The target is an HTH hxlR-type domain-containing protein from Bacillales.

Target sequence: MEANVEVVAERKCPIETVIHIVGGKWKPLILWHLLDSNKRFSELEKLIPEVTQKMLTQHLRELENNRLITRTIYPTVPIKVDYSLSEYGLTLVPVLKVMCAWGEIHNQMNSSVRVPARVGVQI

Starting nanobody, numbered sequentially: EVQLVESGGGLVQPGGSLTLSCAASGFSVSDAVMAWYRQAPGKKRELVAGILLFDVTFYADSVKGRFTISRDNAKNSVYLQMNSLRAEDTAVYYCAAMDLYRPSSSLYDYWGQGTLVTVSS

Here is the predicted structure of the unmutated complex.
């Protein structure tokens, strides 16, 4: 276990840890879009049009605080900032890809009447 | 370099059987989600069957009970056993792979060239 931790009578599945760190509507999508390349804030906004600037800023900070992403400042004129998966964040690659694969399977099983998937609400 | 090579397609009568093979190189099928897709003339490519970690399998409703996907890690290959074939199964069949350790935002990282299955009297 990562830290100090009290003894609990029940063994808890650490899926709650996953939910707290990378769960929710936007964090998995942010991480997904960072899989293939670094992205600027504006690029992430474009890729996730339903997220507000305030929420995107907050989520990026939380992902950085959990050491899953790296914010890099380039000393150029004007200053360039981008985000990338950290070395630790790369350990999530197989997790994210399996989640995506399962989502595709689920979508295929609901084949003839499709939920409108082109609205970014549903992943 | 990565390759997926499908084989086993051909002409078969309705009610017949075929086994398709997909030989992989450049990655391990045990580290991937493997799938078969098919595309009939003038139609969109559609998912037929897939195999995930721990050999969890799934099938399109149109082929369930007739087709079986399997994996042989020692031969680094994936198979599609097709039984009780119907005319509507006529299509080019493609093997596809999602490499779980490749950091990419594509659903499938690798595709084969396809193998033609024709079900006709």
């Amino acid at each position: 276990m990562e830290a100090n931790v009290e003894v609990v009578a029940e063994r808890k599945c650490p899926i709650e840890t996953v939910i707290h760190i990378v769960g929710g509507k936007w964090k998995p999508l942010i991480l997904w879009h960072l899989l293939d390349s670094n992205k600027r804030f504006s690029e992430l906004e474009k890729l996730i049009p339903e997220v507000t600037q305030k929420m995107l800023t907050q989520h990026l900070r939380e992902l950085e605080n959990n050491r899953l992403i790296t914010r890099t400042i380039y000393p150029t004129v004007p200053i360039k900032v981008d985000y990338s998966l950290s070395e630790y964040g790369l350990t999530l690659v197989p997790v994210l890809k399996v989640m995506c694969a399962w989502g595709e399977i689920h979508n295929q099983m609901n084949s003839s009447v499709r939920v409108p998937a082109r609205v970014g609400v549903q992943i | 370099e990565v390759q997926l090579v499908e084989s086993g397609g051909g002409l078969v009568q309705p009610g017949g059987s075929l086994t398709l093979s997909c030989a992989a190189s450049g990655f391990s099928v045990s580290d991937a989600v493997m799938a078969w897709y098919r595309q009939a003339p003038g139609k969109k490519r559609e998912l037929v069957a897939g195999i995930l970690l721990f050999d969890v399998t799934f099938y399109a409703d149109s082929v369930k009970g007739r087709f079986t996907i399997s994996r042989d890690n020692a031969k680094n290959s994936v198979y599609l056993q097709m039984n009780s074939l119907r005319a509507e199964d006529t299509a080019v069949y493609y093997c596809a792979a999602m490499d779980l350790y490749r950091p990419s935002s594509s659903l499938y990282d690798y595709w084969g060239q396809g193998t033609l299955v024709t079900v006709s009297s």

Every structure and every rise or fall in binding described here is computed, not measured.

Problem: Candidate 1 makes the swaps P103→G and S106→G in CDR3 of the starting binder, the first reference. P103 rests on target V93, and S106 grazes target W32. What happens?

Solution: Predicted affinity decreases, and no reliable pose emerges. The glycines may make the loop too flexible.

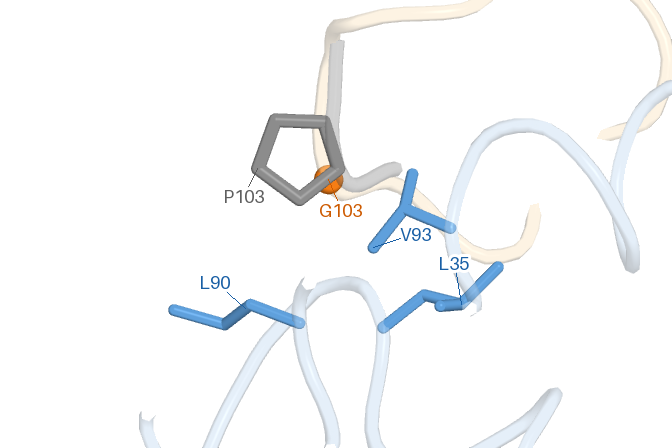
P103→G near target L35, L90 and V93, with the old side chain gray, the new orange and the target blue. Here and below, any dashes link polar atoms that lie close in one sampled model; the text follows the consensus of the predictions, so the two can differ.

Problem: Candidate 2 pairs L52→F in CDR2 with S105→P in CDR3. L52 touches target I105, while S105 meets target W32 and hydrogen-bonds to D36. How does binding respond?

Solution: It is a predicted gain, making this the reference. F52 spans target V98, A101, W102 and I105; P105 lies against target W32 and D36, with a backbone hydrogen bond to W32. Wider hydrophobic coverage, a stiffer loop or both could be responsible.

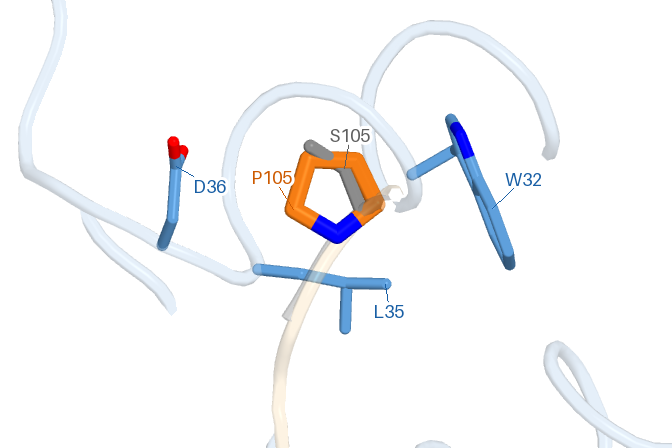
S105→P beside target W32, L35 and D36.

Problem: Candidate 3 tries S104→H and P105→Y. The S104 backbone hydrogen-bonds to target K97, and P105 contacts target W32 and D36. What follows?

Solution: A large predicted loss follows, with no dependable pose. The bulkier rings may crowd this turn.

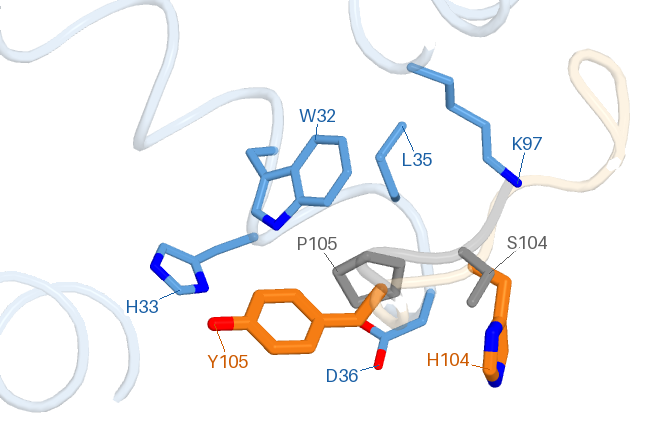
S104→H and P105→Y near target W32, D36 and K97.

Problem: Candidate 4 carries M98→F and R102→Q in CDR3. M98 touches target K97, C100 and A101, and the R102 backbone bonds to target K97. How does it fare?

Solution: The pair is predicted to diminish binding. Both positions keep their contacts, leaving the loss unexplained.

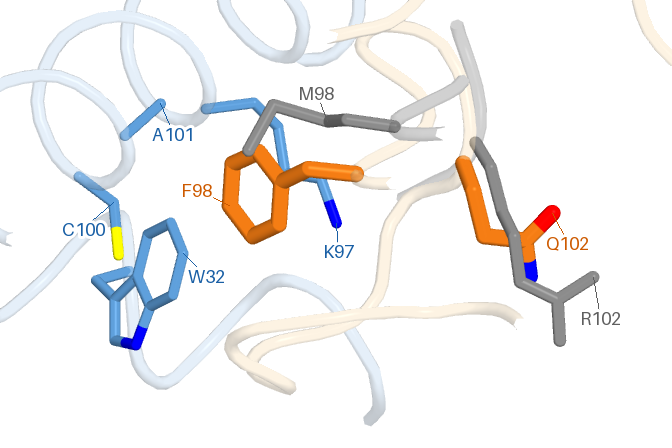
M98→F and R102→Q with target K97, C100 and A101.

Problem: Candidate 5 combines F52→L, P105→S and L107→V. F52 covers the target patch around I105, P105 meets target W32 and D36, and L107 touches target E104. What results?

Solution: Predicted affinity decreases. The pose shifts, L52 reaches only target I105, and V107 meets target C100. Undoing candidate 2 is the likely cost, though the valine's role is not isolated.

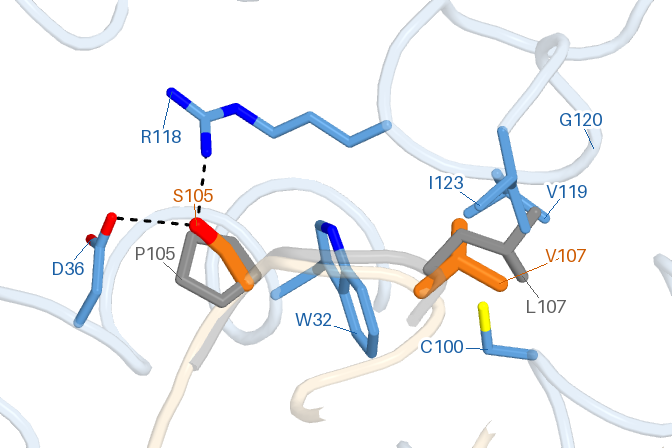
P105→S and L107→V near target W32, D36 and C100.

Problem: Candidate 6 introduces F52→W, R102→T and P103→V. The old residues contact the target's I105 patch, K97 and V93, respectively. What is the effect?

Solution: Predicted affinity decreases sharply, and the binder cannot be placed with confidence. Tryptophan may be oversized, or the branched replacements may distort CDR3.

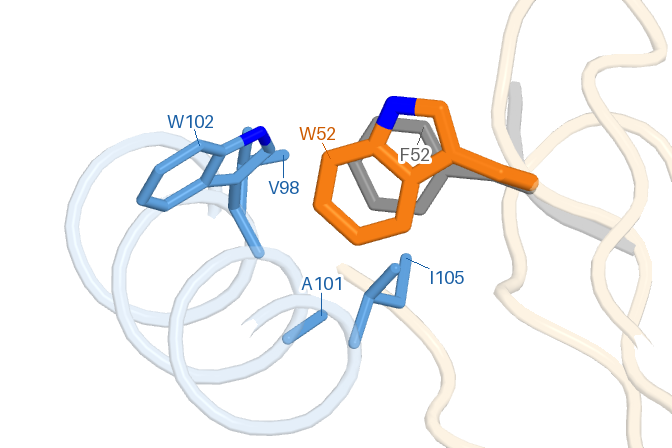
F52→W beside target V98, A101, W102 and I105.

Problem: Candidate 7 makes F52→L and S104→D. F52 lies across the target's I105 patch, and the S104 backbone bonds to target K97. Which way does binding move?

Solution: The result is a predicted loss. D104 keeps the bond, but L52 gives up target V98, A101 and W102, suggesting that the aromatic ring matters.

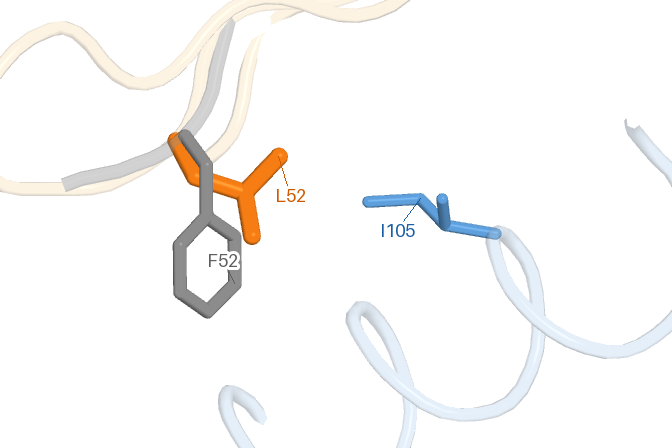
F52→L by target I105, with the old binder laid onto the new pose.

Problem: Candidate 8 joins M98→S with P103→W. M98 sits against target K97, C100 and A101, and P103 against target V93. How does it compare?

Solution: These swaps are predicted to diminish binding greatly. No trustworthy pose is found; losing proline's constraint may unsettle the loop.

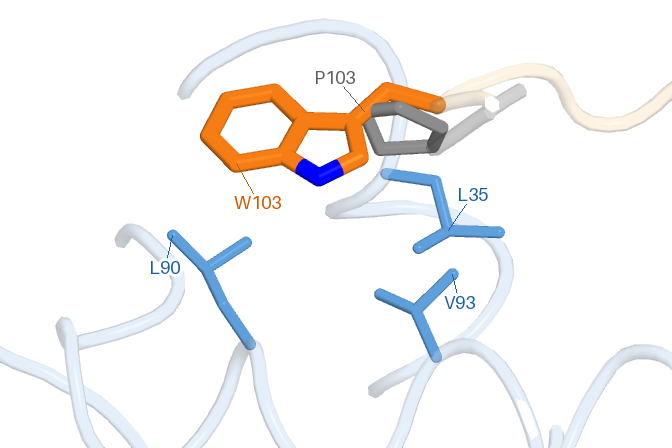
P103→W near target L35, L90 and V93.

Problem: Candidate 9 has F58→W in CDR2 and D109→S in CDR3. F58 touches target I105, and D109 forms a salt bridge with target K97. What changes?

Solution: There is a large predicted loss and no clear pose. Serine cannot replace the charge pairing, a plausible cause, although tryptophan's bulk may contribute.

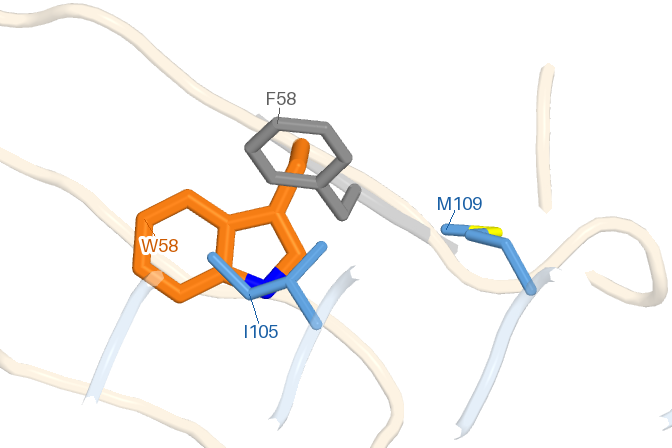
F58→W beside target I105 and M109.

Problem: Candidate 10 brings M98→N, S106→K and L107→V. M98 contacts target K97, C100 and A101, S106 brushes target W32 and K97, and L107 meets target E104. What happens?

Solution: Predicted affinity increases, and all three swaps enter the reference. N98 hydrogen-bonds to the backbone of target K97, the K106 backbone bonds to that same lysine, and V107 touches target C100 and E104. These contacts may outweigh the backbone bonds lost at binder D99 and P105.

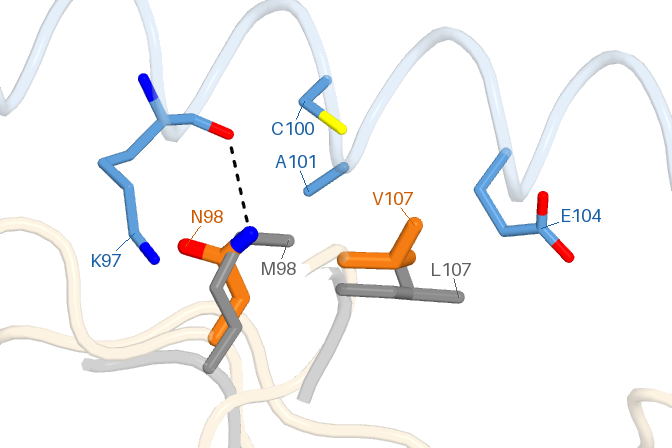
M98→N and L107→V with target K97, C100, A101 and E104.

Problem: Candidate 11 tries P103→V and P105→I. P103 leans on target L35 and V93, and P105 on target W32 and D36. What is the outcome?

Solution: Predicted affinity decreases steeply, without a credible pose. One or both prolines probably help shape CDR3.

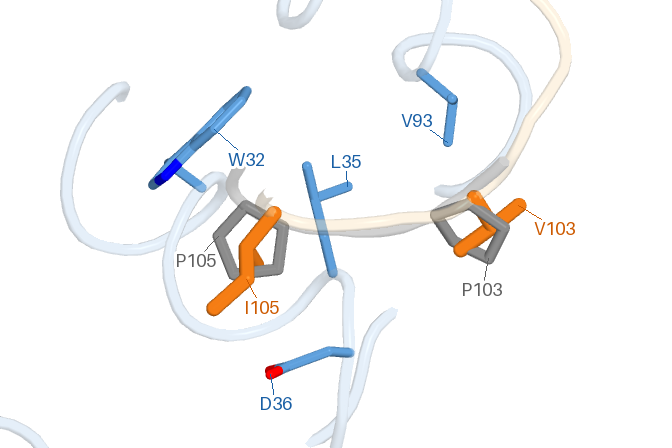
P103→V and P105→I near target W32, L35, D36 and V93.

Problem: Candidate 12 makes K106→M and V107→M. The K106 backbone bonds to target K97, while V107 contacts target C100 and E104. How does it do?

Solution: It gives a predicted loss. M107 keeps those contacts, but M106 lacks the bond and binder Y101 leaves target P94, perhaps because the loop settles differently.

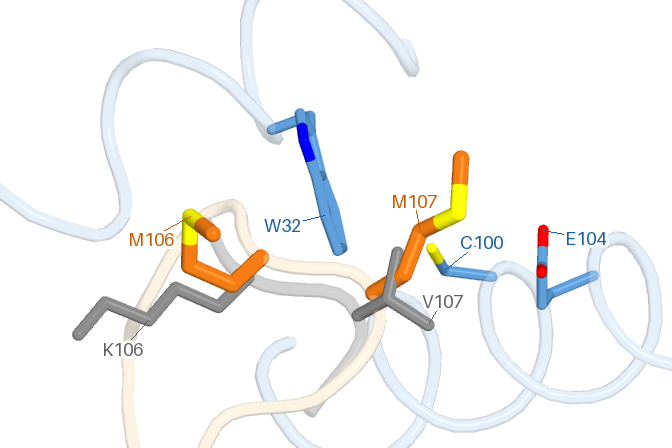
K106→M and V107→M with target W32, C100 and E104.

Problem: Candidate 13 combines F52→Y, Y101→L and R102→E. F52 covers the target's I105 patch, Y101 rests on target P94, and the R102 backbone bonds to target K97. What follows?

Solution: The trio is predicted to diminish binding. E102 keeps its bond, but Y52 loses target A101, L101 only skims target P94, and binder K106 loses its bond. Looser packing may be the cause.

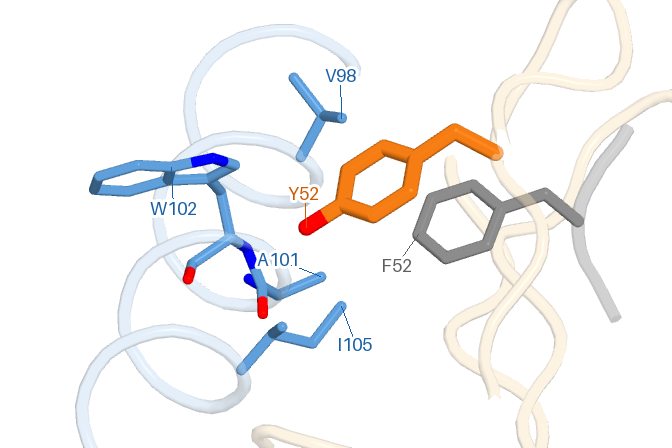
F52→Y beside target V98, A101, W102 and I105.

Problem: Candidate 14 carries F58→S and P105→W. F58 touches target I105 and M109, and P105 touches target W32 and D36. How does binding respond?

Solution: Predicted affinity decreases. W105 adds a backbone bond to target W32, but S58 scarcely reaches the target, and binder S104 and K106 lose their bonds to target K97. Either swap could be responsible.

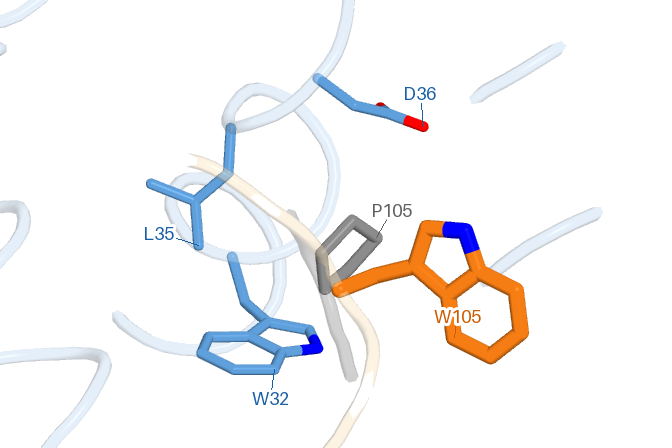
P105→W near target W32, L35 and D36.

Problem: Candidate 15 makes L53→P and D55→G in CDR2, where neither residue has a steady target contact. What is the effect?

Solution: The pair is predicted to boost binding and joins the reference. Neither new residue holds a contact; the binder's L47 backbone gains a bond to target Q108, while F52 loses target W102. The contacts offer no clear explanation, though CDR2 may adopt a more suitable shape.

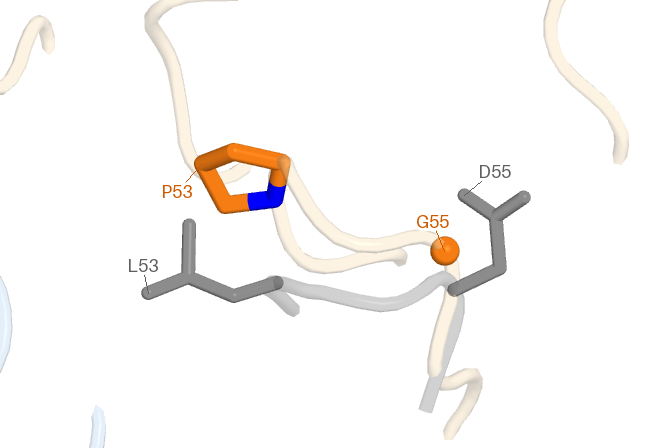
L53→P and D55→G, with no target residue close enough to draw.

Problem: Candidate 16 pairs F58→V with S104→G. F58 meets target I105, and the S104 backbone bonds to target K97. What results?

Solution: The predicted loss is large. V58 touches target I105 and M109, but binder G104 and K106 lose their bonds to target K97. Glycine may loosen the turn, despite backbone bonds regained at binder R102 and P105.

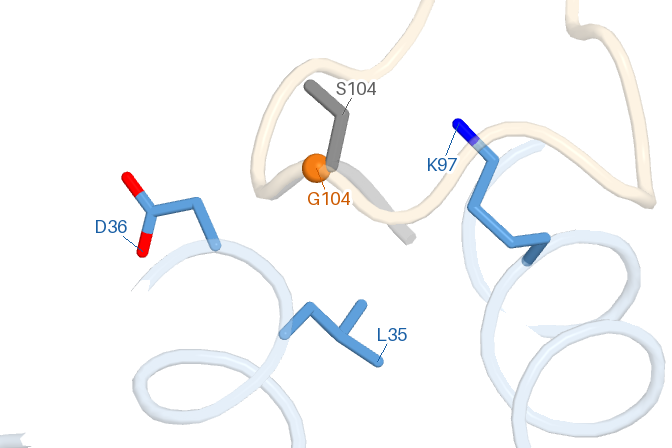
S104→G near target L35, D36 and K97.

Problem: Candidate 17 introduces Y101→F and Y108→L in CDR3. These tyrosines touch target P94 and I123, respectively. How does it compare?

Solution: Predicted affinity decreases. F101 retains its contact, whereas L108 hardly reaches target I123, a possible cause. A backbone bond to target K97 also passes from binder K106 to R102.

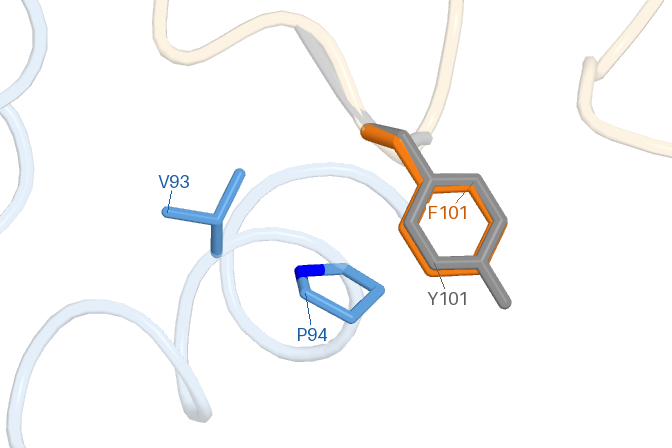
Y101→F beside target V93 and P94.

Problem: Candidate 18 has D99→K and R102→L in CDR3. Both old residues graze target K97, and R102 also brushes target V93. What happens?

Solution: A large predicted loss leaves no reliable pose. The new lysine may repel target K97, or the old residues may support the loop's shape.

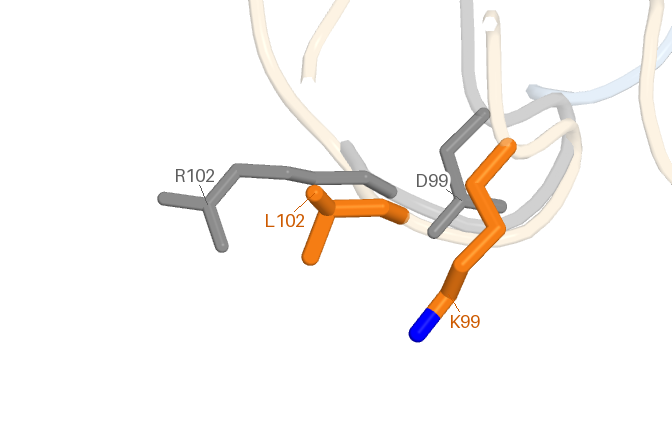
D99→K and R102→L, with no target residue near enough to show.

Candidate 15 is the best overall, carrying L52→F, L53→P, D55→G, M98→N, S105→P, S106→K and L107→V. Its predicted gain over the start is large, and its interface is modelled with moderate confidence.

Final sequence: EVQLVESGGGLVQPGGSLTLSCAASGFSVSDAVMAWYRQAPGKKRELVAGIFPFGVTFYADSVKGRFTISRDNAKNSVYLQMNSLRAEDTAVYYCAANDLYRPSPKVYDYWGQGTLVTVSS

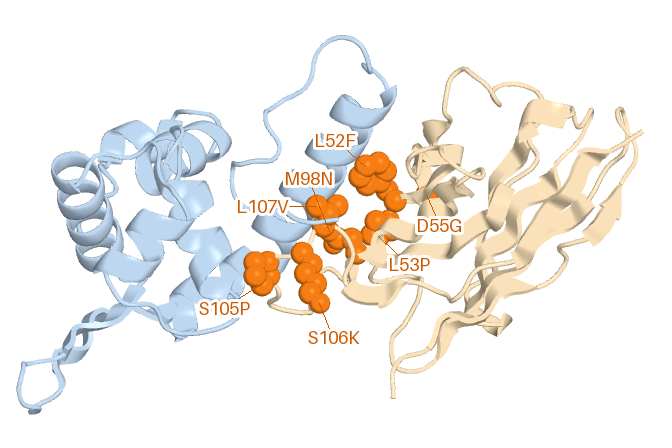
The final complex, with the target pale blue, the binder pale orange and changed side chains as orange spheres.

The predictions favor a binder that surrounds target K97 with polar partners: an acid at 109, asparagine at 98, and the backbones of S104 and K106. Around this they favor hydrophobic cover, with F52 on target V98 and I105, F58 on target I105, L100 and Y101 on target P94, and V107 and Y108 on target I123. V107 also touches target C100 and E104 and pairs backbones with target Q122. Prolines suit binder positions 103 and 105, against target V93 and W32, while P53 with G55 seems to help indirectly.

Because the swaps come in groups, individual preferences remain inferences. The predictions argue against glycines or bulkier rings at the CDR3 tip, replacing the phenylalanines at 52 and 58, and removing the acids near target K97.